User: The target is albicidin resistance protein: MLIQVGELAKRAGLTVRTLHHYEQTGLLTPSARSEAGYRLYNLSAVQRLHMIKALAQAGLTLATIKDYLDRQTLSLPELLTQQIDMLNAQLRGCWQAARPTIGAARGAGERQ

The starting minibinder is: PPPSPSSSEEELERYARAREKLAQTPGGKKILKIWEKNGPFNPEKLAEELARRDISPEVYQKIYEKFLRLLAEGQ

In silico complex, binder last:
């Protein structure tokens, strides 16, 4: 069973533009094309997209998600542990810079 | 018949169960809402949301580590 990019986007709560970006980066590629040239996705592609969404919601970059799905050299917990270690290195600095200004002035000087 | 997609579905189910268990805590609910609003990973945006909610990076890390344990146990 094949579905078009528009239906896939609707089911996934994404835009067609997002799915085009995923194709351009190799994160999710169409399974086939219709005779009119429309992008078609099979069940395996739909399941890959659901995994992409779930991992993105866990805070992973799209590049990291692609590498995980393509290679699968780490378990999911191992991958997420690596990602939180990298996040924490950046997060503490950004949080410290934001904390005194936000807390003291109730949003004045907030880093937006 | 085509190969079964069960391994991908198993990972999605494990992920969903871990999210449900995390949501049973007030800290977990807050973190899940932040993840939903910010989309893909952005440490600067996350830091701003955590600071606004008075959540330290250390508390965030503990909640994330709980999520990882729930994910590993959700076999």
């Amino acid at each position: 069973m094949l579905i078009q990019v528009g239906e896939l986007a609707k089911r996934a709560g994404l835009t067609v533009r997002t799915l085009h970006h995923y194709e351009q980066t190799g994160l999710l590629t169409p399974s086939a094309r219709s005779e009119a040239g429309y992008r078609l996705y099979n069940l395996s592609a739909v399941q890959r997209l659901h995994m992409i969404k779930a991992l993105a919601q866990a805070g992973l970059t799209l590049a990291t998600i692609k590498d995980y799905l393509d290679r699968q050299t780490l378990s999911l917990p191992e991958l997420l542990t690596q990602q939180i270690d990298m996040l924490n290195a950046q997060l503490r600095g950004c949080w410290q810079a934001a904390r005194p200004t936000i807390g003291a002035a109730r949003g004045a000087g907030e880093r937006q | 018949p085509p190969p079964s997609p069960s391994s991908s579905e198993e990972e999605l189910e494990r992920y969903a169960r871990a999210r449900e268990k995390l949501a049973q805590t007030p800290g977990g609910k807050k973190i899940l809402k932040i993840w939903e609003k910010n989309g893909p990973f952005n440490p600067e945006k996350l830091a701003e949301e955590l600071a606004r909610r008075d959540i330290s990076p250390e508390v965030y890390q503990k909640i994330y580590e709980k999520f990882l344990r729930l994910l590993a146990e959700g076999q």

Reply: All structures and binding outcomes here are computed, not measured.

User: Binder Glu9 and Gln61 hydrogen-bond to target Gln47 and Asn88, respectively, and binder Leu12 rests against target His50 and Met51. Should I expect Glu9→Pro, Leu12→Arg and Gln61→Asp to boost binding?

Reply: No, expect a decline. No reliable complex emerges. Proline may disturb helix 1, and arginine may suit the methionine surface poorly, but the effects cannot be separated. The starting design remains the parent.

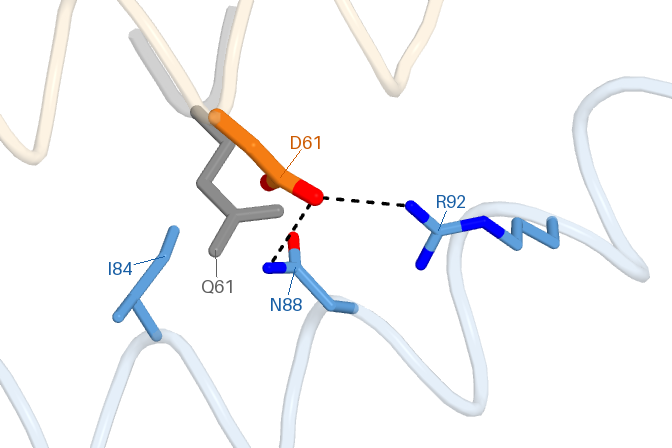
Gln61→Asp near target Ile84, Asn88 and Arg92, with the old side chain gray, the new one orange and target residues blue. Here and below, any dashes link polar atoms that lie close in one sampled model; the description keeps to bonds found in a majority of the models.

User: Binder Ala47 meets target Cys94 and Trp95, binder Ala51 skims the target's Trp95 region, and binder Phe67 grazes target Leu80. Would Ala47→Gly, Ala51→Leu and Phe67→Ile make a stronger or weaker candidate?

Reply: Weaker, it seems, so the parent stays. The predicted placement is uncertain, though glycine could loosen helix 3 while removing a contacting methyl group.

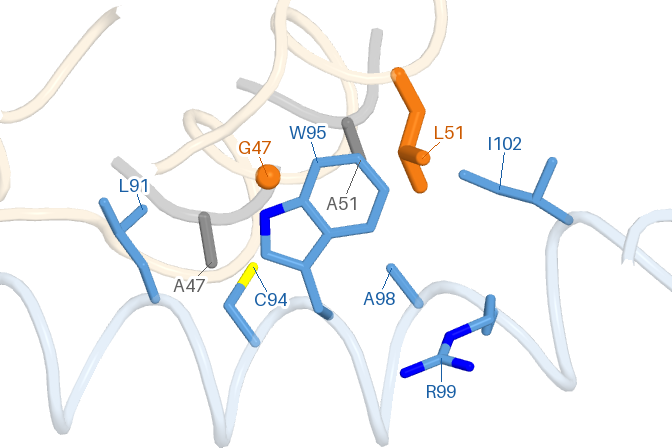
Ala51→Leu and Ala47→Gly near target Cys94, Trp95, Ala98 and Arg99.

User: Binder Phe41 touches target Gly59, Leu60 and Leu87; binder Arg52 brushes target Ile102; binder Pro57 meets target Leu91, Arg92 and Trp95. What's the likely effect of Phe41→Ser, Arg52→Gln and Pro57→Trp?

Reply: Likely a loss in binding, and none is kept. Without a dependable structure, I can only suggest that serine gives up nonpolar contact or tryptophan crowds the start of helix 4.

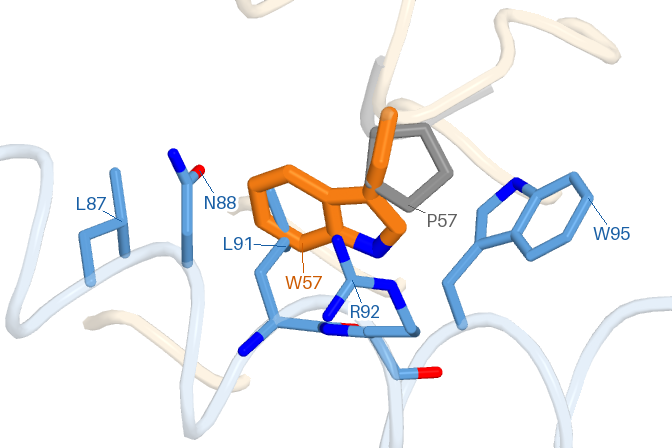
Pro57→Trp overlaid on the parent's pose, near target Leu91, Arg92 and Trp95.

User: Binder Ala47 and loop residue Ser56 both touch target Trp95. Do Ala47→Lys and Ser56→Gly impair binding?

Reply: Yes, predicted binding is impaired, and the parent stands. The new contacts are unclear. Lysine may fit poorly in alanine's space, or glycine may slacken the loop.

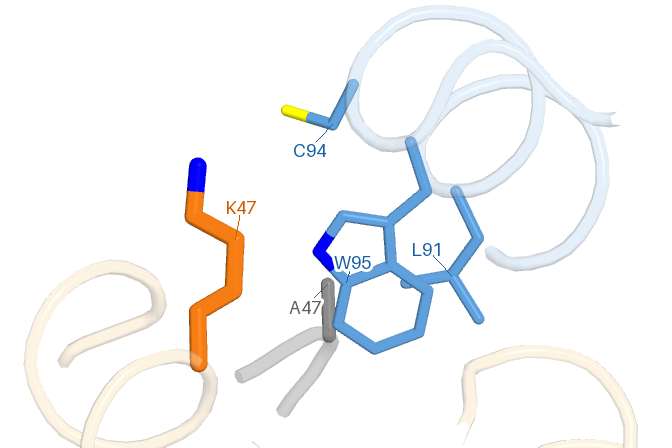
Ala47→Lys near target Leu91, Cys94 and Trp95.

User: Back to binder Glu9 in helix 1, which hydrogen-bonds to target Gln47. Should I expect Glu9→Ala to boost binding?

Reply: Yes, a boost is likely, and this becomes the parent. Alanine makes no lasting target contact, while binder Ala51 gains one with target Ala98 and binder Gln61 loses packing against target Asn88. These changes offer no clear explanation, though alanine may steady the helix.

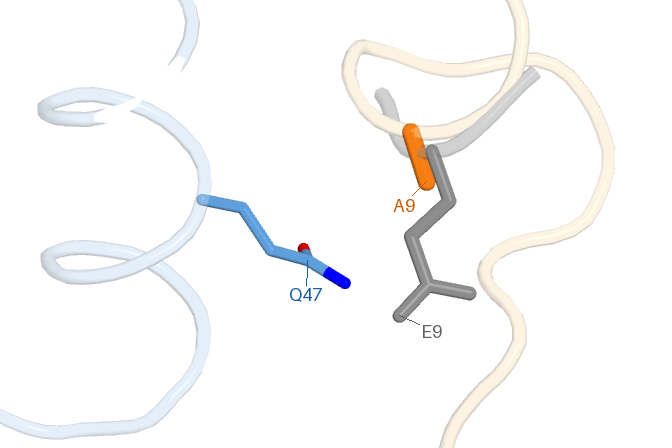
Glu9→Ala near target Gln47.

User: Binder Ala51 in helix 3 touches target Ala98 and Arg99; binder Leu68 in helix 4 touches target Leu80 and Thr81. Would Ala51→Arg with Leu68→Val be stronger or weaker?

Reply: Stronger, the predictions suggest, and both carry forward. Arginine lies along target Trp95 and Ala98 and hydrogen-bonds to that tryptophan's backbone, while valine meets target Pro77 and Leu80. Arginine's long stem and polar tip may suit this patch, but either mutation could be responsible.

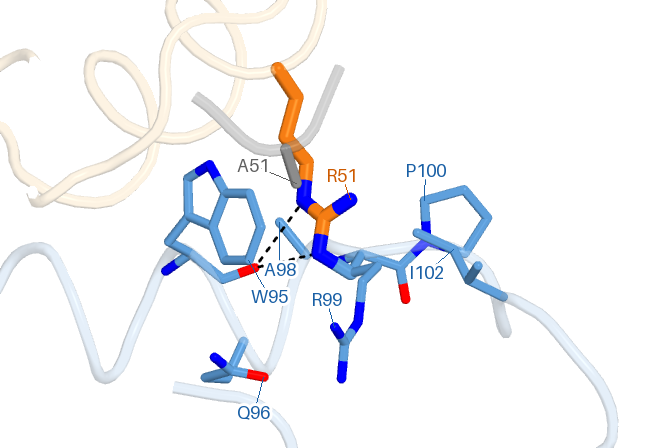
Ala51→Arg near target Trp95, Ala98 and Arg99.

User: Binder Glu58 forms a salt bridge with target Arg92, while binder Ser56 and Gly74 have no persistent target partners. What's the likely effect of Ser56→Thr, Glu58→Ser and Gly74→Glu?

Reply: Likely a gain in binding, so all three join the parent. The salt bridge disappears, threonine grazes target Trp95, and the new glutamate finds no steady partner. Binder Phe41 gains a backbone-to-backbone hydrogen bond with target Ala56, so the benefit may be indirect.

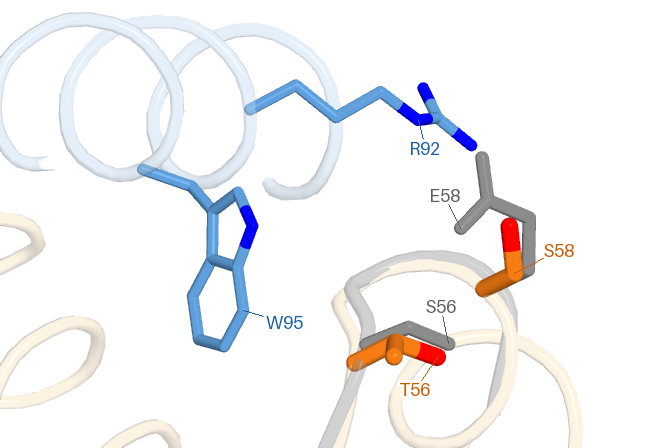
Glu58→Ser and Ser56→Thr near target Arg92 and Trp95.

User: Binder Ala47 sits against target Cys94 and Trp95; binder Gln61 touches target Asn88 and hydrogen-bonds to target Arg92. Do Ala47→Ile and Gln61→Asn impair binding?

Reply: Yes, binding is predicted to suffer, and neither is kept. Asparagine hydrogen-bonds to target Asn88. Isoleucine reaches target Leu91, but binder Leu50 and Pro57 lose that contact, suggesting that the extra bulk may displace its neighbors.

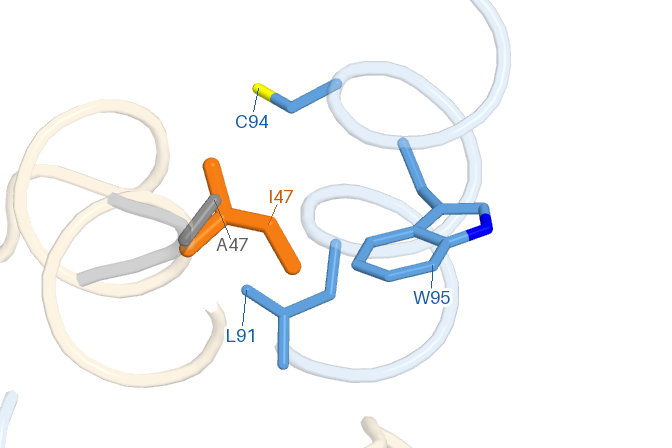
Ala47→Ile near target Leu91, Cys94 and Trp95.

User: Binder Glu44 in helix 3 touches target Cys94. Should I expect Glu44→Asn to boost binding?

Reply: No, expect no real change, so the parent keeps glutamate. Asparagine preserves the contact, which apparently needs no negative charge.

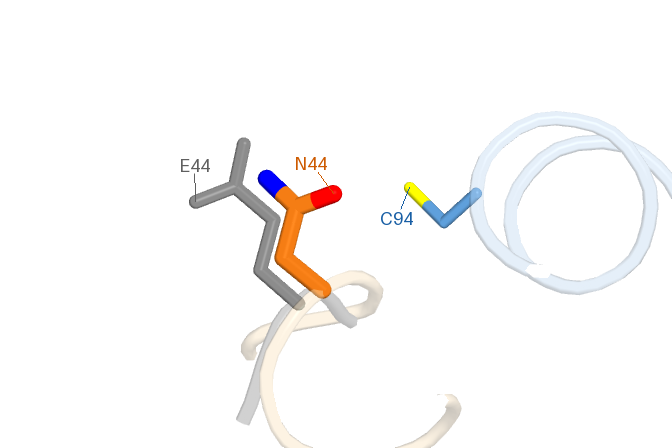
Glu44→Asn near target Cys94.

User: Binder Pro40 skims target Ala56 and Gln57, binder Arg51 engages target Trp95 and Arg99, and binder Ala72 meets target Pro77. Would Pro40→Ile, Arg51→Trp and Ala72→Tyr be stronger or weaker?

Reply: Far weaker, by prediction, and all are dropped. Isoleucine brushes target Leu87, tryptophan adds target Ala98 and Ile102, and tyrosine retains target Pro77. However, the binder shifts, and its Tyr15, Arg19 and Phe41 lose their hydrogen bonds to the target. The added bulk may buy local contact at the expense of overall fit.

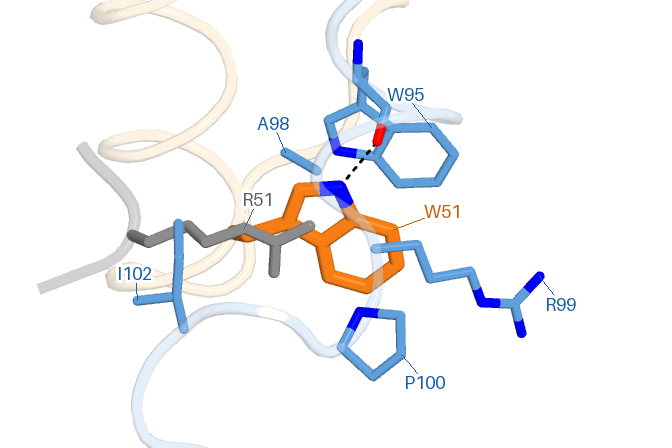
Arg51→Trp near target Trp95, Ala98, Arg99 and Ile102.

User: Binder Tyr64 hydrogen-bonds to target Ala58's backbone and lies against target Ile84 and Leu87. In the binder's loops, Pro5 grazes target Gln72, and Gly39 grazes target Ala56 and Gln57. What's the likely effect of Pro5→Ala, Gly39→Ala and Tyr64→Ala?

Reply: Likely a large loss in binding, leaving the parent unchanged. Binder Ala64 keeps only target Ile84, and binder Phe41 loses its backbone bond. Removing tyrosine's ring and hydroxyl is the plausible cause, although the loop mutations may contribute.

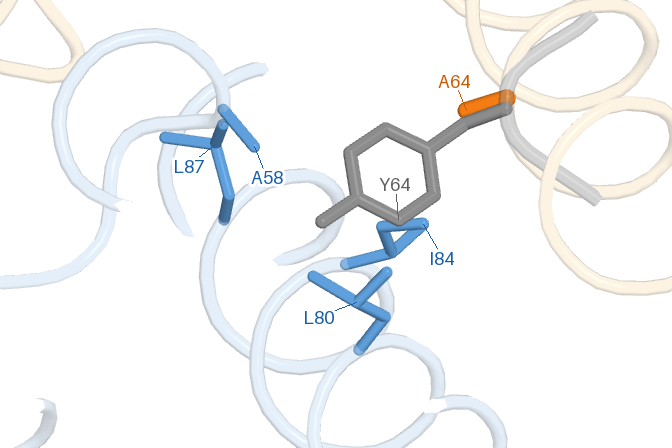
Tyr64→Ala near target Ala58, Leu80, Ile84 and Leu87.

User: In binder helix 4, Tyr60 covers target Leu91 and Ala72 meets target Pro77. Do Tyr60→Lys and Ala72→Leu impair binding?

Reply: Yes, predicted binding is severely impaired, so neither stays. No trustworthy arrangement emerges. Charged lysine may be a poor partner for the target's leucine, or the larger residue at binder position 72 may crowd the proline.

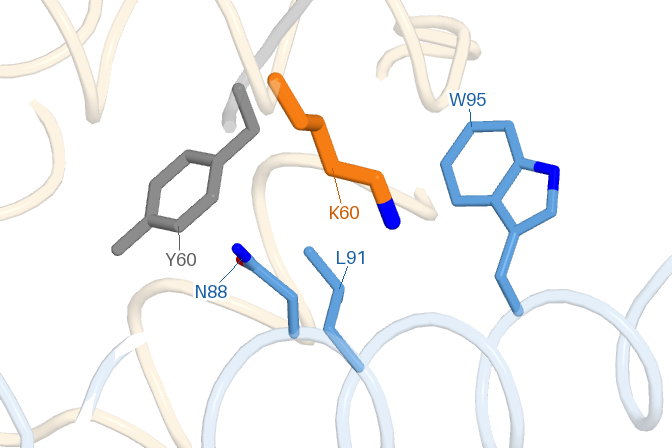
Tyr60→Lys overlaid on the parent's pose, near target Asn88, Leu91 and Trp95.

User: Binder Tyr15 hydrogen-bonds to target Ala54's backbone, and binder Phe67 and Val68 both contact target Leu80. Should I expect Tyr15→Phe, Phe67→Met and Val68→Ser to boost binding?

Reply: No, expect a steep decline, and the parent stands. The variant cannot be placed reliably. Phenylalanine lacks the hydrogen-bonding hydroxyl and serine offers little nonpolar surface, so either could matter.

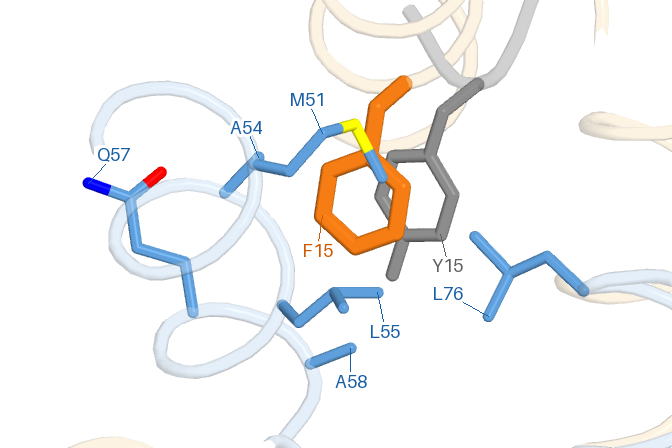
Tyr15→Phe near target Met51, Ala54, Ala58 and Leu76.

User: Binder Gln61 contacts target Asn88 and hydrogen-bonds to target Arg92. Would Gln61→Tyr be stronger or weaker?

Reply: Neither; it seems equivalent in the predictions, so glutamine stays. Tyrosine touches target Ile84 and Asn88 and hydrogen-bonds to target Asp85, but binder Phe41 loses its backbone bond. The changes may cancel out.

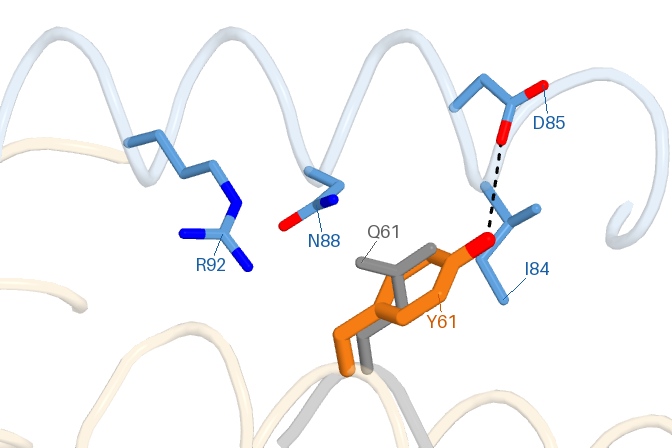
Gln61→Tyr near target Ile84, Asp85, Asn88 and Arg92.

User: Binder Leu50 meets target Leu91 and Trp95; binder Tyr64 spans target Ala58, Ile84 and Leu87; binder Leu71 touches target Leu76 and Pro77. What's the likely effect of Leu50→Val, Tyr64→Met and Leu71→Met?

Reply: Likely a large loss in binding, and none is retained. The contacts are unresolved, but all three replacements are nonpolar, suggesting that shape or tyrosine's hydrogen bond matters beyond hydrophobicity.

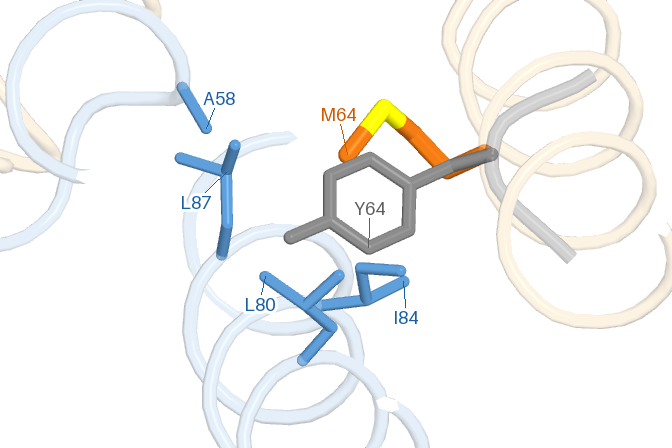
Tyr64→Met near target Ala58, Leu80, Ile84 and Leu87.

User: Binder Ala9 brushes target Gln47. Binder Val68 and Gln75 touch target Pro77, with the valine also meeting target Leu80. Do Ala9→Lys, Val68→Phe and Gln75→Val impair binding?

Reply: Yes, binding is expected to fall sharply, so the parent remains. There is no dependable complex to inspect, though a rigid ring may not fit where valine and leucine do.

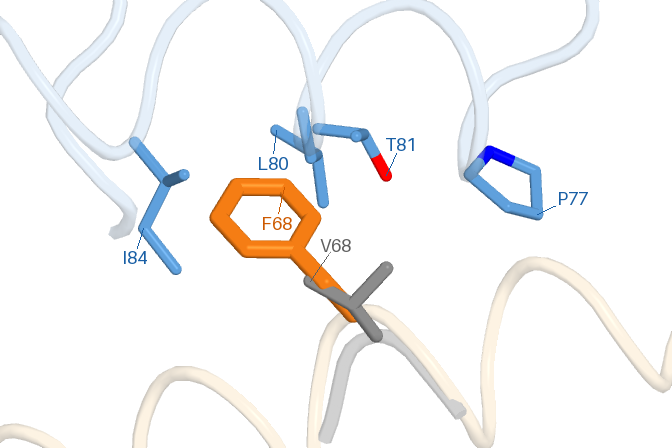
Val68→Phe overlaid on the parent's pose, near target Pro77, Leu80, Thr81 and Ile84.

User: Binder Lys30 in helix 2 and Lys62 in helix 4 lack stable target contacts, while binder Glu44 touches target Cys94. Should I expect Lys30→Ala, Glu44→Asn and Lys62→Arg to boost binding?

Reply: Yes, a boost is likely, and all three are kept. Asparagine still touches the cysteine and the others have no steady target partners, so their contacts don't explain the gain. Since Glu44→Asn alone is neutral, the other mutations or the combination presumably matter.

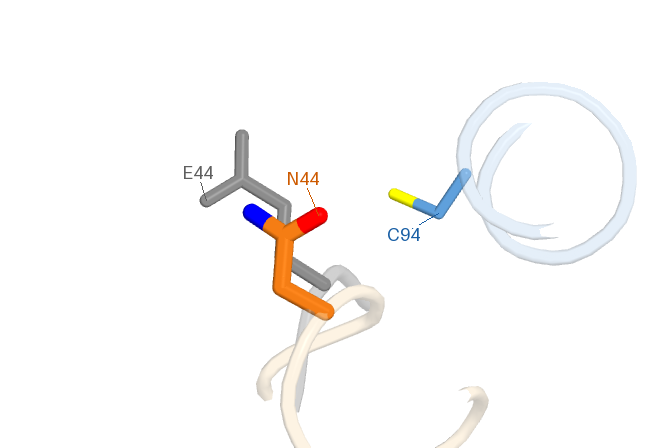
Glu44→Asn beside target Cys94.

User: Which design is best overall?

Reply: Predicted to bind far better than the start, it carries Glu9→Ala, Lys30→Ala, Glu44→Asn, Ala51→Arg, Ser56→Thr, Glu58→Ser, Lys62→Arg, Leu68→Val and Gly74→Glu: PPPSPSSSAEELERYARAREKLAQTPGGKAILKIWEKNGPFNPNKLAEELRRRDITPSVYQRIYEKFVRLLAEEQ

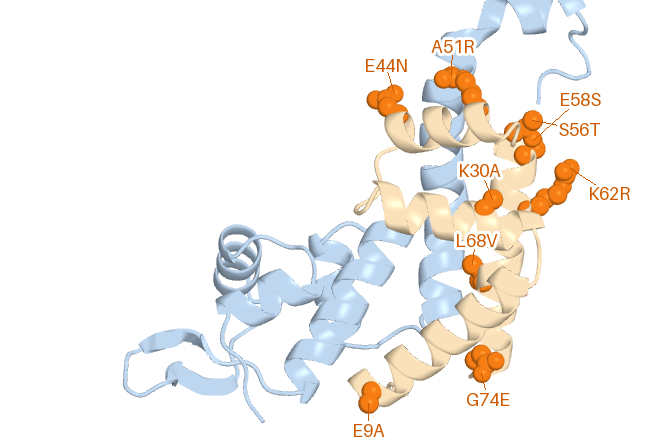
The final complex, with the target pale blue, the binder pale orange and side chains that differ from the start as orange spheres.

User: What does this target want from a binder?

Reply: The predictions favor closely fitted nonpolar contacts plus hydrogen bonds to the target's backbone. Binder Tyr15, Tyr64 and Arg51 supply such bonds to target Ala54, Ala58 and Trp95, respectively, while binder Phe41's backbone pairs with target Ala56. Binder Leu46, Leu50, Pro57 and Tyr60 surround target Leu91, binder Leu12 covers target Met51, and binder Val68 and Leu71 cover target Leu76, Pro77 and Leu80.

Alanine is favored at binder positions 47 and 72, and over glutamate at 9. Position 44 accepts glutamate or asparagine, and 61 accepts glutamine or tyrosine. The predictions discourage replacing the interface aromatics or adding bulk at 47, 68 and 72, although those warnings come from rounds with several mutations at once.